The binder covers a mostly helical surface of rubrerythrin from Bacillota, where charged and nonpolar side chains lie side by side, together with an adjoining loop. It is a minibinder of 66 residues that meets this surface with its β-strands and loops.

Target sequence: MLPLLGCHNIPQIIEFVYDTIVDEATAAEFYSRLLREAPNDLHKEFIHHAMEDELDHLEKFTKVYCYLTGNLPQYIITPISFPSYKEGILMALKDELAAGEFYRDVQLSTTDQFIRDTFYYAMVDELEHATMFSTIYNTL

Starting binder sequence: NNWESVKVEYAERPSLADAQALAAELRAEFEAIAKDLPPGSDVTVPLIHMDDGSVAVIALLEKPKQ

Co-folded model of the target and the binder:
């Protein structure tokens, strides 16, 4: 999708921010369960790093939501099951790659600098997380 | 990140009130541990509402990397 230059499509951006909040909370909960099953210090370090970043993103996107709407977001998550630790790591890797692409697209779709900076920050972290998950996946 | 995980606890409770009570217990426990850790160590206990009405409680204790 091409970015809309000078676009005032605020309802669509609000929807993207809301979906991001849900996804970040879902990821944080998922990573907390992966962390409990991590077999060694390297896995613990990388999963904890990713989980903490997702919780930080949740706070940051909550601020963006308040900026756009004047309200705190109201949401609930549907926890995602994983059949094994190894499959859970692969699922995390795929989700981080998808999140990075989505955050890039949203960043490119708006001219609001606060929104752009927030999605860029998160995008870089998601790509870093994909690298971390790929690394620990290859040890399994 | 310049942080290191010291302790993580995960639990679910059937209601917000039960989750808040557990969060207070875990915060107190982790803060007691944090007293022996370097300055800048931090305790956070996020709560996440799930679609079955339960609440996930995630307690984190982190310290700065030395």
């Amino acid at each position: 999708m091409l970015p809309l230059l000078g676009c005032h499509n605020i309802p669509q951006i609000i929807e993207f921010v809301y979906d991001t909040i849900v996804d970040e909370a879902t990821a944080a909960e998922f990573y907390s369960r992966l962390l409990r099953e991590a077999p060694n210090d390297l896995h613990k370090e990388f999963i904890h790093h990713a989980m903490e970043d997702e919780l930080d993103h949740l706070e940051k996107f909550t601020k963006v939501y308040c900026y756009l709407t004047g309200n705190l977001p109201q949401y609930i998550i549907t926890p995602i099951s994983f059949p094994s630790y190894k499959e859970g790591i692969l699922m995390a890797l795929k989700d981080e790659l998808a999140a990075g692409e989505f955050y890039r697209d949203v960043q490119l779709s708006t001219t609001d600098q606060f929104i752009r900076d927030t999605f860029y920050y998160a995008m870089v972290d998601e790509l870093e997380h994909a690298t971390m998950f790929s690394t620990i996946y290859n040890t399994l | 990140n310049n942080w290191e995980s010291v302790k993580v606890e995960y639990a679910e409770r059937p209601s917000l009130a039960d989750a808040q009570a557990l969060a207070a217990e875990l915060r107190a426990e982790f803060e007691a541990i944090a007293k022996d850790l370097p300055p800048g160590s931090d305790v956070t206990v996020p709560l996440i509402h799930m679609d079955d009405g339960s609440v996930a409680v995630i307690a984190l204790l982190e310290k700065p990397k030395q």

On the target, the site comprises helical residues from A25 to R36 and from H48 to L55, and the loop from Y75 to P79. All structures and effects described here are computed, by comparing modelled complexes, and none is measured. Each mutant is compared with the parent sequence, meaning the best design up to that point.

## H49→K

The binder substitution H49→K lowers predicted affinity. In strand 3, the binder's H49 rests against target I76 and forms a backbone hydrogen bond with target I77. Lysine could in principle keep that bond, but the mutant cannot be placed reliably on the target, so the cause of the loss is uncertain.

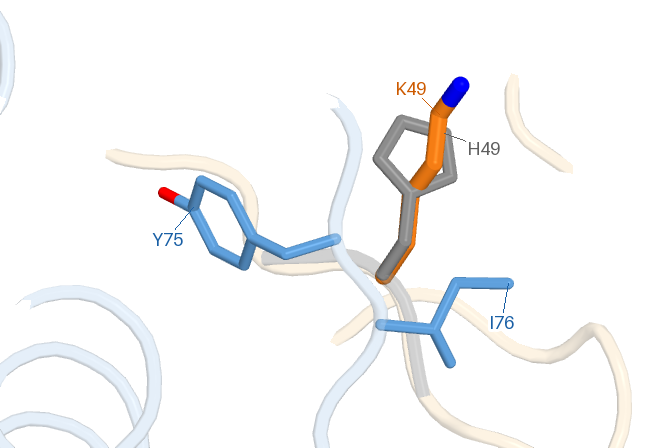
Binder H49→K beside target Y75 and I76, with the old side chain in gray, the new one in orange and target residues in blue. Each close-up shows one of several predicted models, with close polar atoms joined by dashes; some don't hold up in repeat predictions, and the text doesn't count them.

## I48→M

Predicted affinity is essentially unchanged by I48→M, and the parent sequence is retained. Both side chains at this strand 3 position contact target A25 and I77, which suggests that this nonpolar patch accepts either hydrophobic residue.

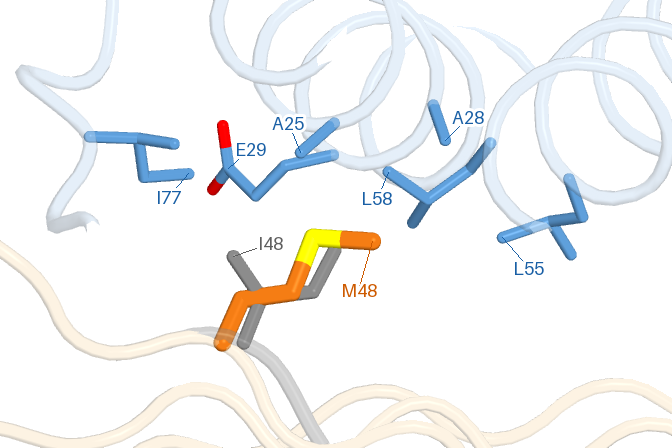
Binder I48→M with target A25, A28, E29, L55, L58 and I77.

## I58→P

I58→P is predicted to destabilize the complex severely. The isoleucine lies in strand 4 against target S32, whereas the mutant has no well-defined binding position. Proline lacks a backbone amide hydrogen and restricts the chain's geometry, so it may distort the strand as well as remove the contact.

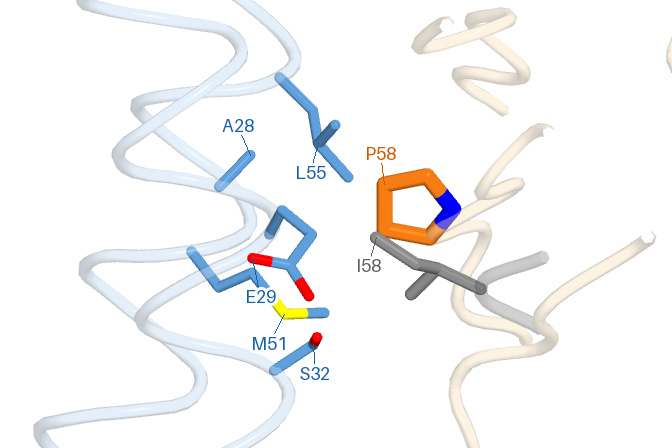
Binder I58→P with target A28, E29, S32, M51 and L55.

## V8→H

With V8→H, predicted affinity is higher, and this mutant becomes the parent sequence. Valine in strand 1 touches only target L35. Histidine keeps that contact, extends to target S32 and M51, and hydrogen-bonds to S32. The larger ring appears to cover surface that valine cannot reach, outweighing a lost contact between binder H49 and target I76.

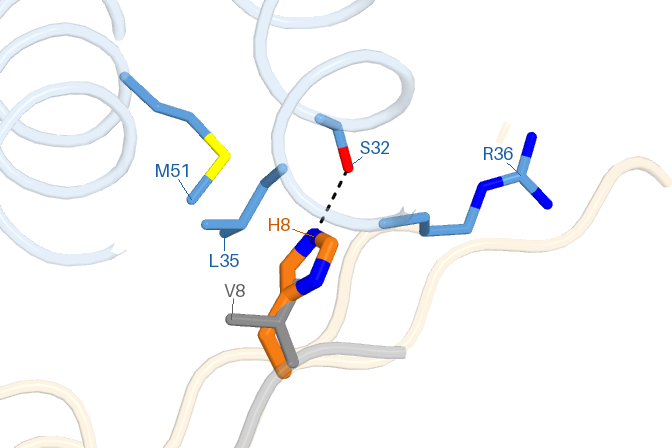
Binder V8→H with target S32, L35, R36 and M51.

## E62→F

Introducing E62→F is expected to hurt binding greatly. The glutamate in strand 4 lies against target H48 and hydrogen-bonds to it, although it also sits close to the like charge of target E52. Phenylalanine would remove both the repulsion and the bond. No dependable arrangement emerges for the mutant, but the result suggests that the polar contact matters more.

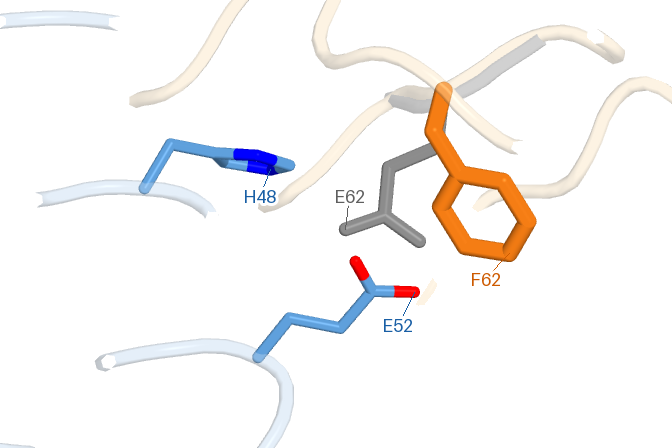
Binder E62→F, overlaid on the parent's pose, with target H48 and E52.

## D42→R

D42→R is predicted to stabilize the complex strongly and is carried forward. Aspartate in strand 2 has no persistent contact with the target, while arginine forms a salt bridge with target E52. Its length and positive charge both plausibly suit this acidic partner. Binder N1 also gains hydrogen bonds to target H49 and D53, which may contribute.

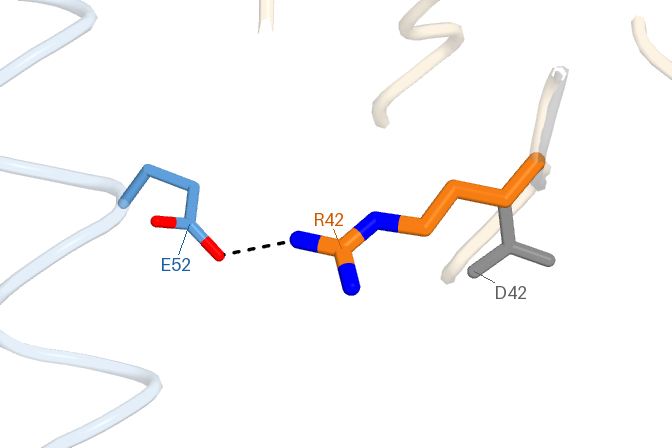
Binder D42→R with target E52.

## L60→I

Predicted affinity is lower for L60→I. Leucine and isoleucine both contact target M51 from strand 4, but the mutant loses the hydrogen bonds from binder N1 to target H49 and D53. Branching nearer the backbone may shift how the binder sits, though the local contact alone does not explain the difference.

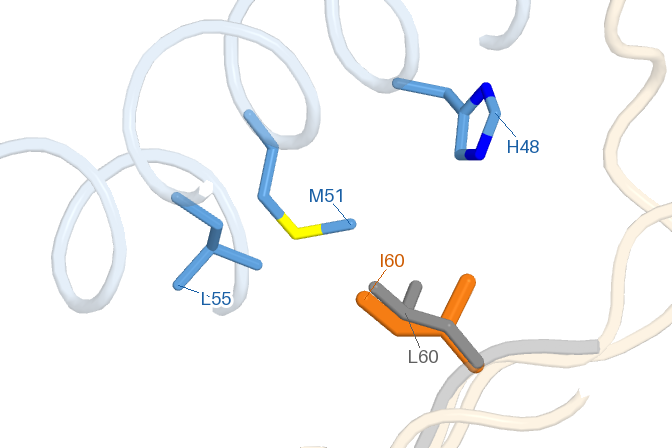
Binder L60→I with target H48, M51 and L55.

## Y10→E

The substitution Y10→E is expected to hurt binding. Tyrosine in strand 1 hydrogen-bonds to target E29 and lies across E29, R33 and R36. Glutamate instead contacts target S32 and M51, forming no salt bridge with either arginine. Binder S5 and H8 gain contacts with target H48, and binder I58 with target M51, while binder N1 loses its hold on target H49. The new contacts apparently do not make up for those lost.

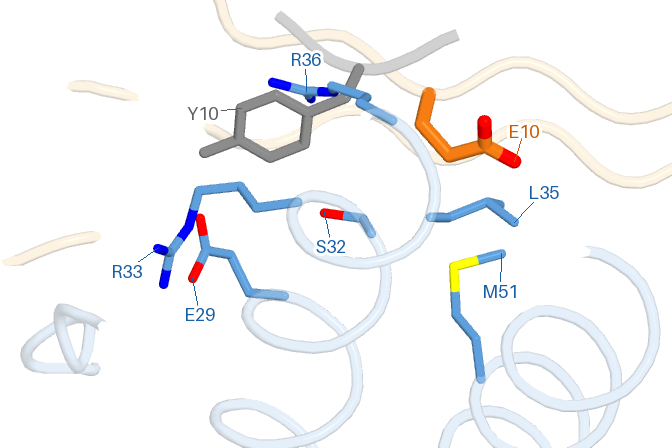
Binder Y10→E with target E29, S32, R33, L35, R36 and M51.

## Y10→R

Y10→R gives a much lower predicted affinity. Arginine forms a salt bridge with target E29 and a hydrogen bond with target S32, but brings its positive charge close to target R33 and R36. Binder S5 again gains a bond to target H48, and binder N1 again loses target H49. Since both charges fare worse than tyrosine, this patch of mixed charge seems to prefer a neutral aromatic residue.

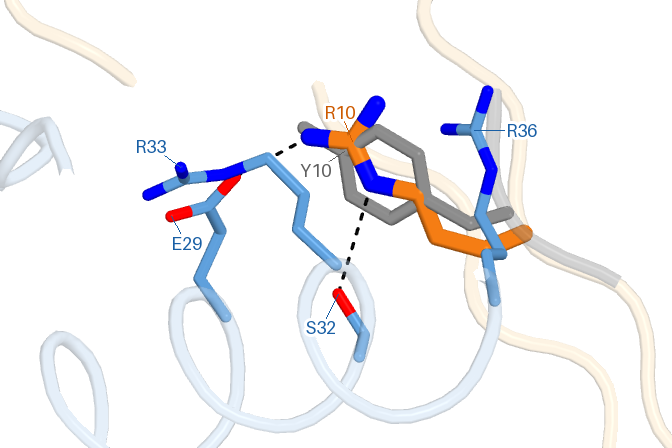
Binder Y10→R with target E29, S32, R33 and R36.

## I58→N

A large destabilization is predicted for I58→N. Isoleucine contacts target S32, but the mutant's placement is too uncertain to assign new contacts. Asparagine is more polar and less favorable in a β-strand, and either property could be responsible.

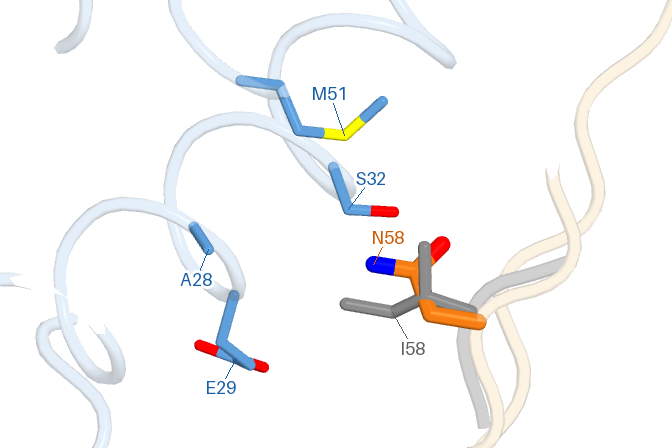
Binder I58→N, overlaid on the parent's pose, with target A28, E29, S32 and M51.

## H8→F

H8→F leaves predicted affinity about level, so the parent sequence keeps histidine. Phenylalanine gives up the hydrogen bond to target S32, still lies against S32, L35 and M51, and additionally reaches target R36. The bond therefore seems dispensable when another ring covers a somewhat wider surface.

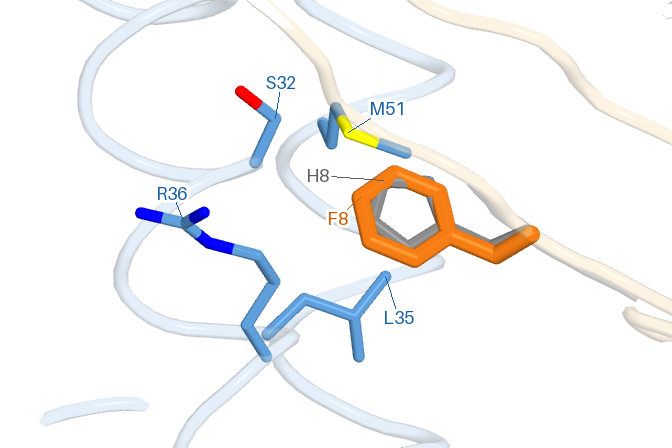
Binder H8→F with target S32, L35, R36 and M51.

## S5→L

S5→L is expected to help binding and enters the parent sequence. Serine in strand 1 contacts only target H48, whereas leucine spans target H48 and L35. The added nonpolar contact is the likely source of the gain, even though binder H8 no longer touches target M51.

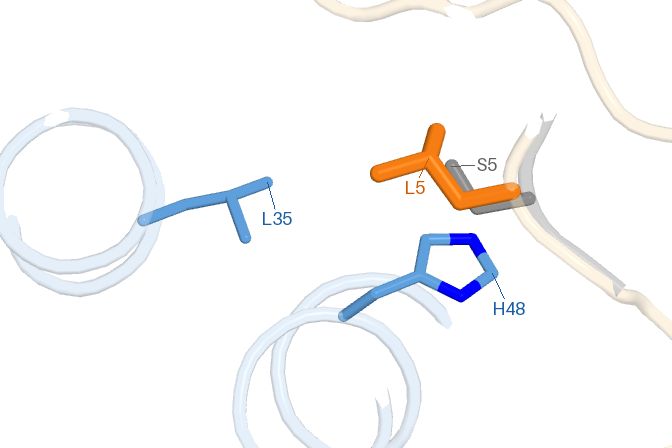
Binder S5→L with target L35 and H48.

## N1→S

The predicted effect of N1→S is neutral, and it is not carried forward. At the binder's N-terminus, asparagine hydrogen-bonds to target H49 and D53. Serine keeps part of the bonding to target H49 and exchanges D53 for target E52. Binder W3 also gains a bond to E52, while binder E62 comes near that like charge. These changes appear to cancel out.

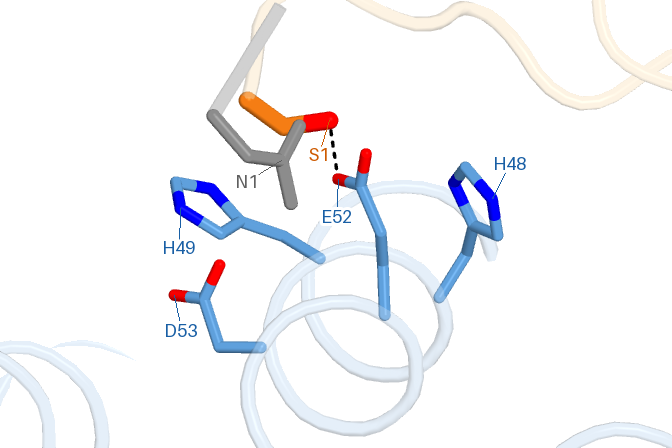
Binder N1→S with target H48, H49, E52 and D53.

## E62→V

Predicted affinity is far lower with E62→V. Valine's side chain cannot reproduce the glutamate's hydrogen bond to target H48, and the mutant settles into no reliable position. Small and large hydrophobic replacements both fare badly here, which points to the loss of the polar group more than to size.

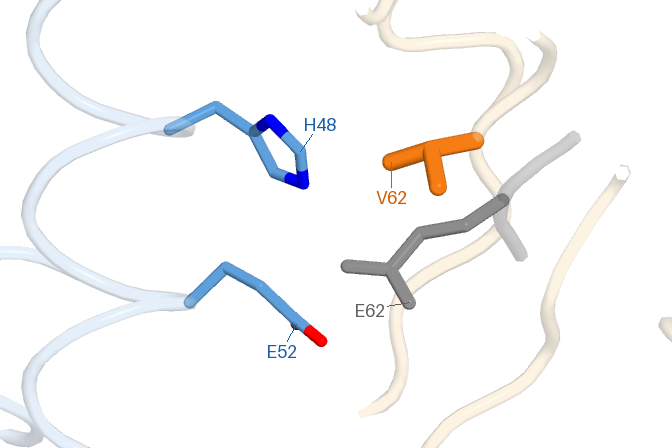
Binder E62→V with target H48 and E52.

## H8→L

H8→L is predicted to destabilize the complex. Leucine touches target L35 and M51 but loses both the contact and the hydrogen bond with target S32. Elsewhere, binder N1 loses its bond to target D53, and binder M50 parts from target E29. Histidine and phenylalanine both reach S32 while valine and leucine do not, suggesting that a flat ring fits this position better.

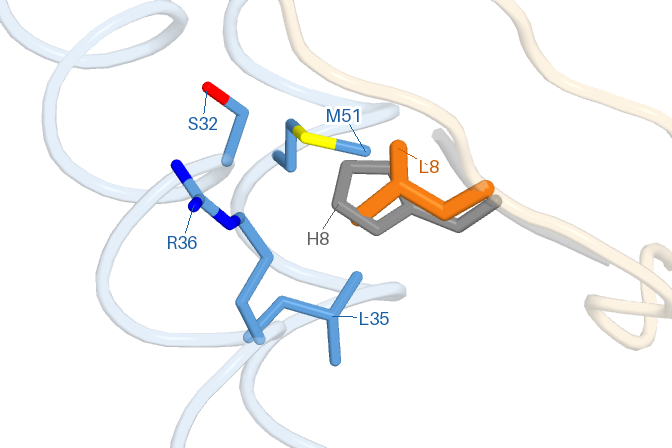
Binder H8→L with target S32, L35, R36 and M51.

## I48→K

I48→K is expected to hurt binding badly. In the parent sequence, isoleucine sits among target A25, E29 and I77, while the lysine mutant yields no trustworthy bound structure. Because methionine is tolerated, the likely problem is placing a charge in a largely nonpolar patch, even with E29 nearby.

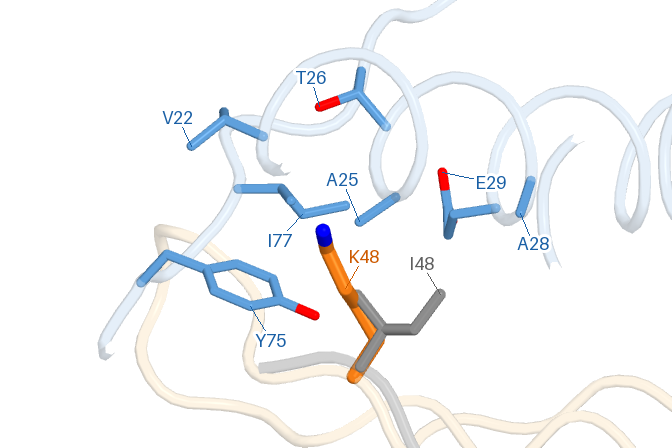
Binder I48→K, overlaid on the parent's pose, with target residues including A25, A28, E29 and I77.

## I58→N alongside L5

Made in the parent sequence that now carries L5, I58→N again lowers predicted affinity, though less sharply. Where isoleucine rests on target S32, asparagine only grazes target S32, M51 and L55. Binder Y10 gains contact with S32, but binder H8 loses its hydrogen bond to it. The pattern is consistent with a looser fit around this serine.

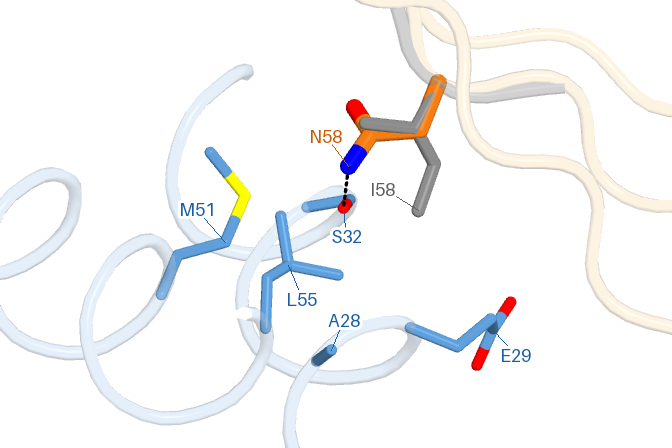
Binder I58→N with target A28, E29, S32, M51 and L55.

## I58→S

For I58→S, predicted affinity is lower. Serine hydrogen-bonds to target S32, but binder H8 loses its own bond there, and binder N1 and W3 lose contacts with target D53 and E52, respectively. New contacts from binder Y10 to target S32 and binder I48 to target A28 apparently do not compensate. As with asparagine, a polar group seems a poor exchange for isoleucine's nonpolar bulk.

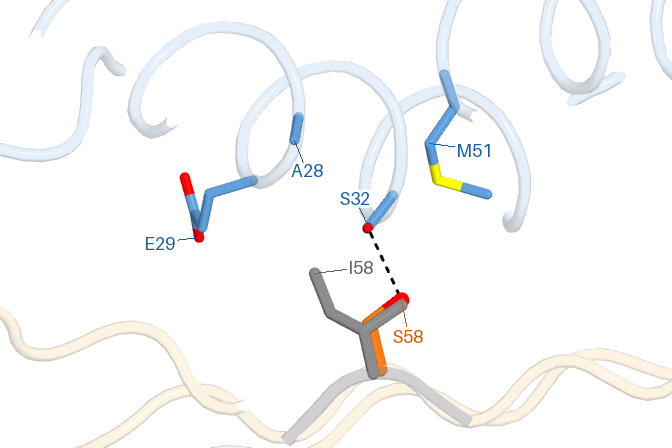
Binder I58→S with target A28, E29, S32 and M51.

## The best design

The highest-ranked design combines V8→H, D42→R and S5→L. Its predicted affinity is much higher than that of the starting sequence, and its interface is modelled with confidence.

Final binder sequence: NNWELVKHEYAERPSLADAQALAAELRAEFEAIAKDLPPGSRVTVPLIHMDDGSVAVIALLEKPKQ

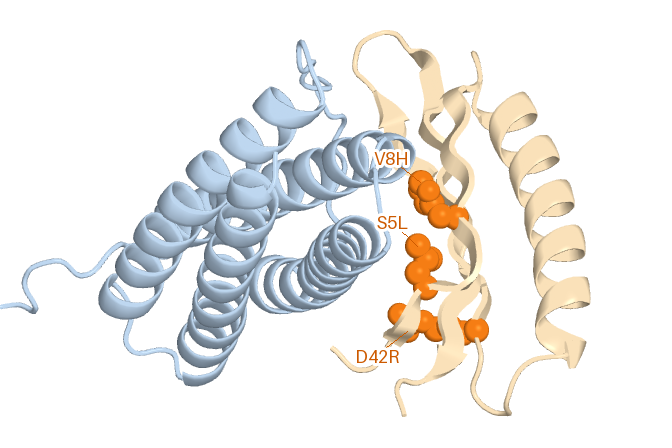
The whole final complex, with the target in pale blue, the binder in pale orange and the substituted side chains L5, H8 and R42 as orange spheres.

## What the target favors

Along binder strand 1, the predictions favor side chains that cover the helical surface broadly: leucine at position 5 against target L35 and H48, histidine or phenylalanine at position 8 over target S32 and L35, and tyrosine at position 10 across target E29, R33 and R36. Nonpolar residues are also preferred in strands 3 and 4, with isoleucine or methionine at position 48, isoleucine at 58 and leucine at 60.

The favored polar residues each have a specific partner. Binder R42 pairs with target E52, and binder E62 hydrogen-bonds to target H48. Binder H49 and D51 hold the target loop through backbone bonds to I77, while position 1 accepts either asparagine or serine.

The predictions disfavor either charge at binder position 10, lysine at 48 or 49, and hydrophobic replacements at 62. They also weigh against proline or small polar residues at 58, valine or leucine at 8, and even the conservative change to isoleucine at 60.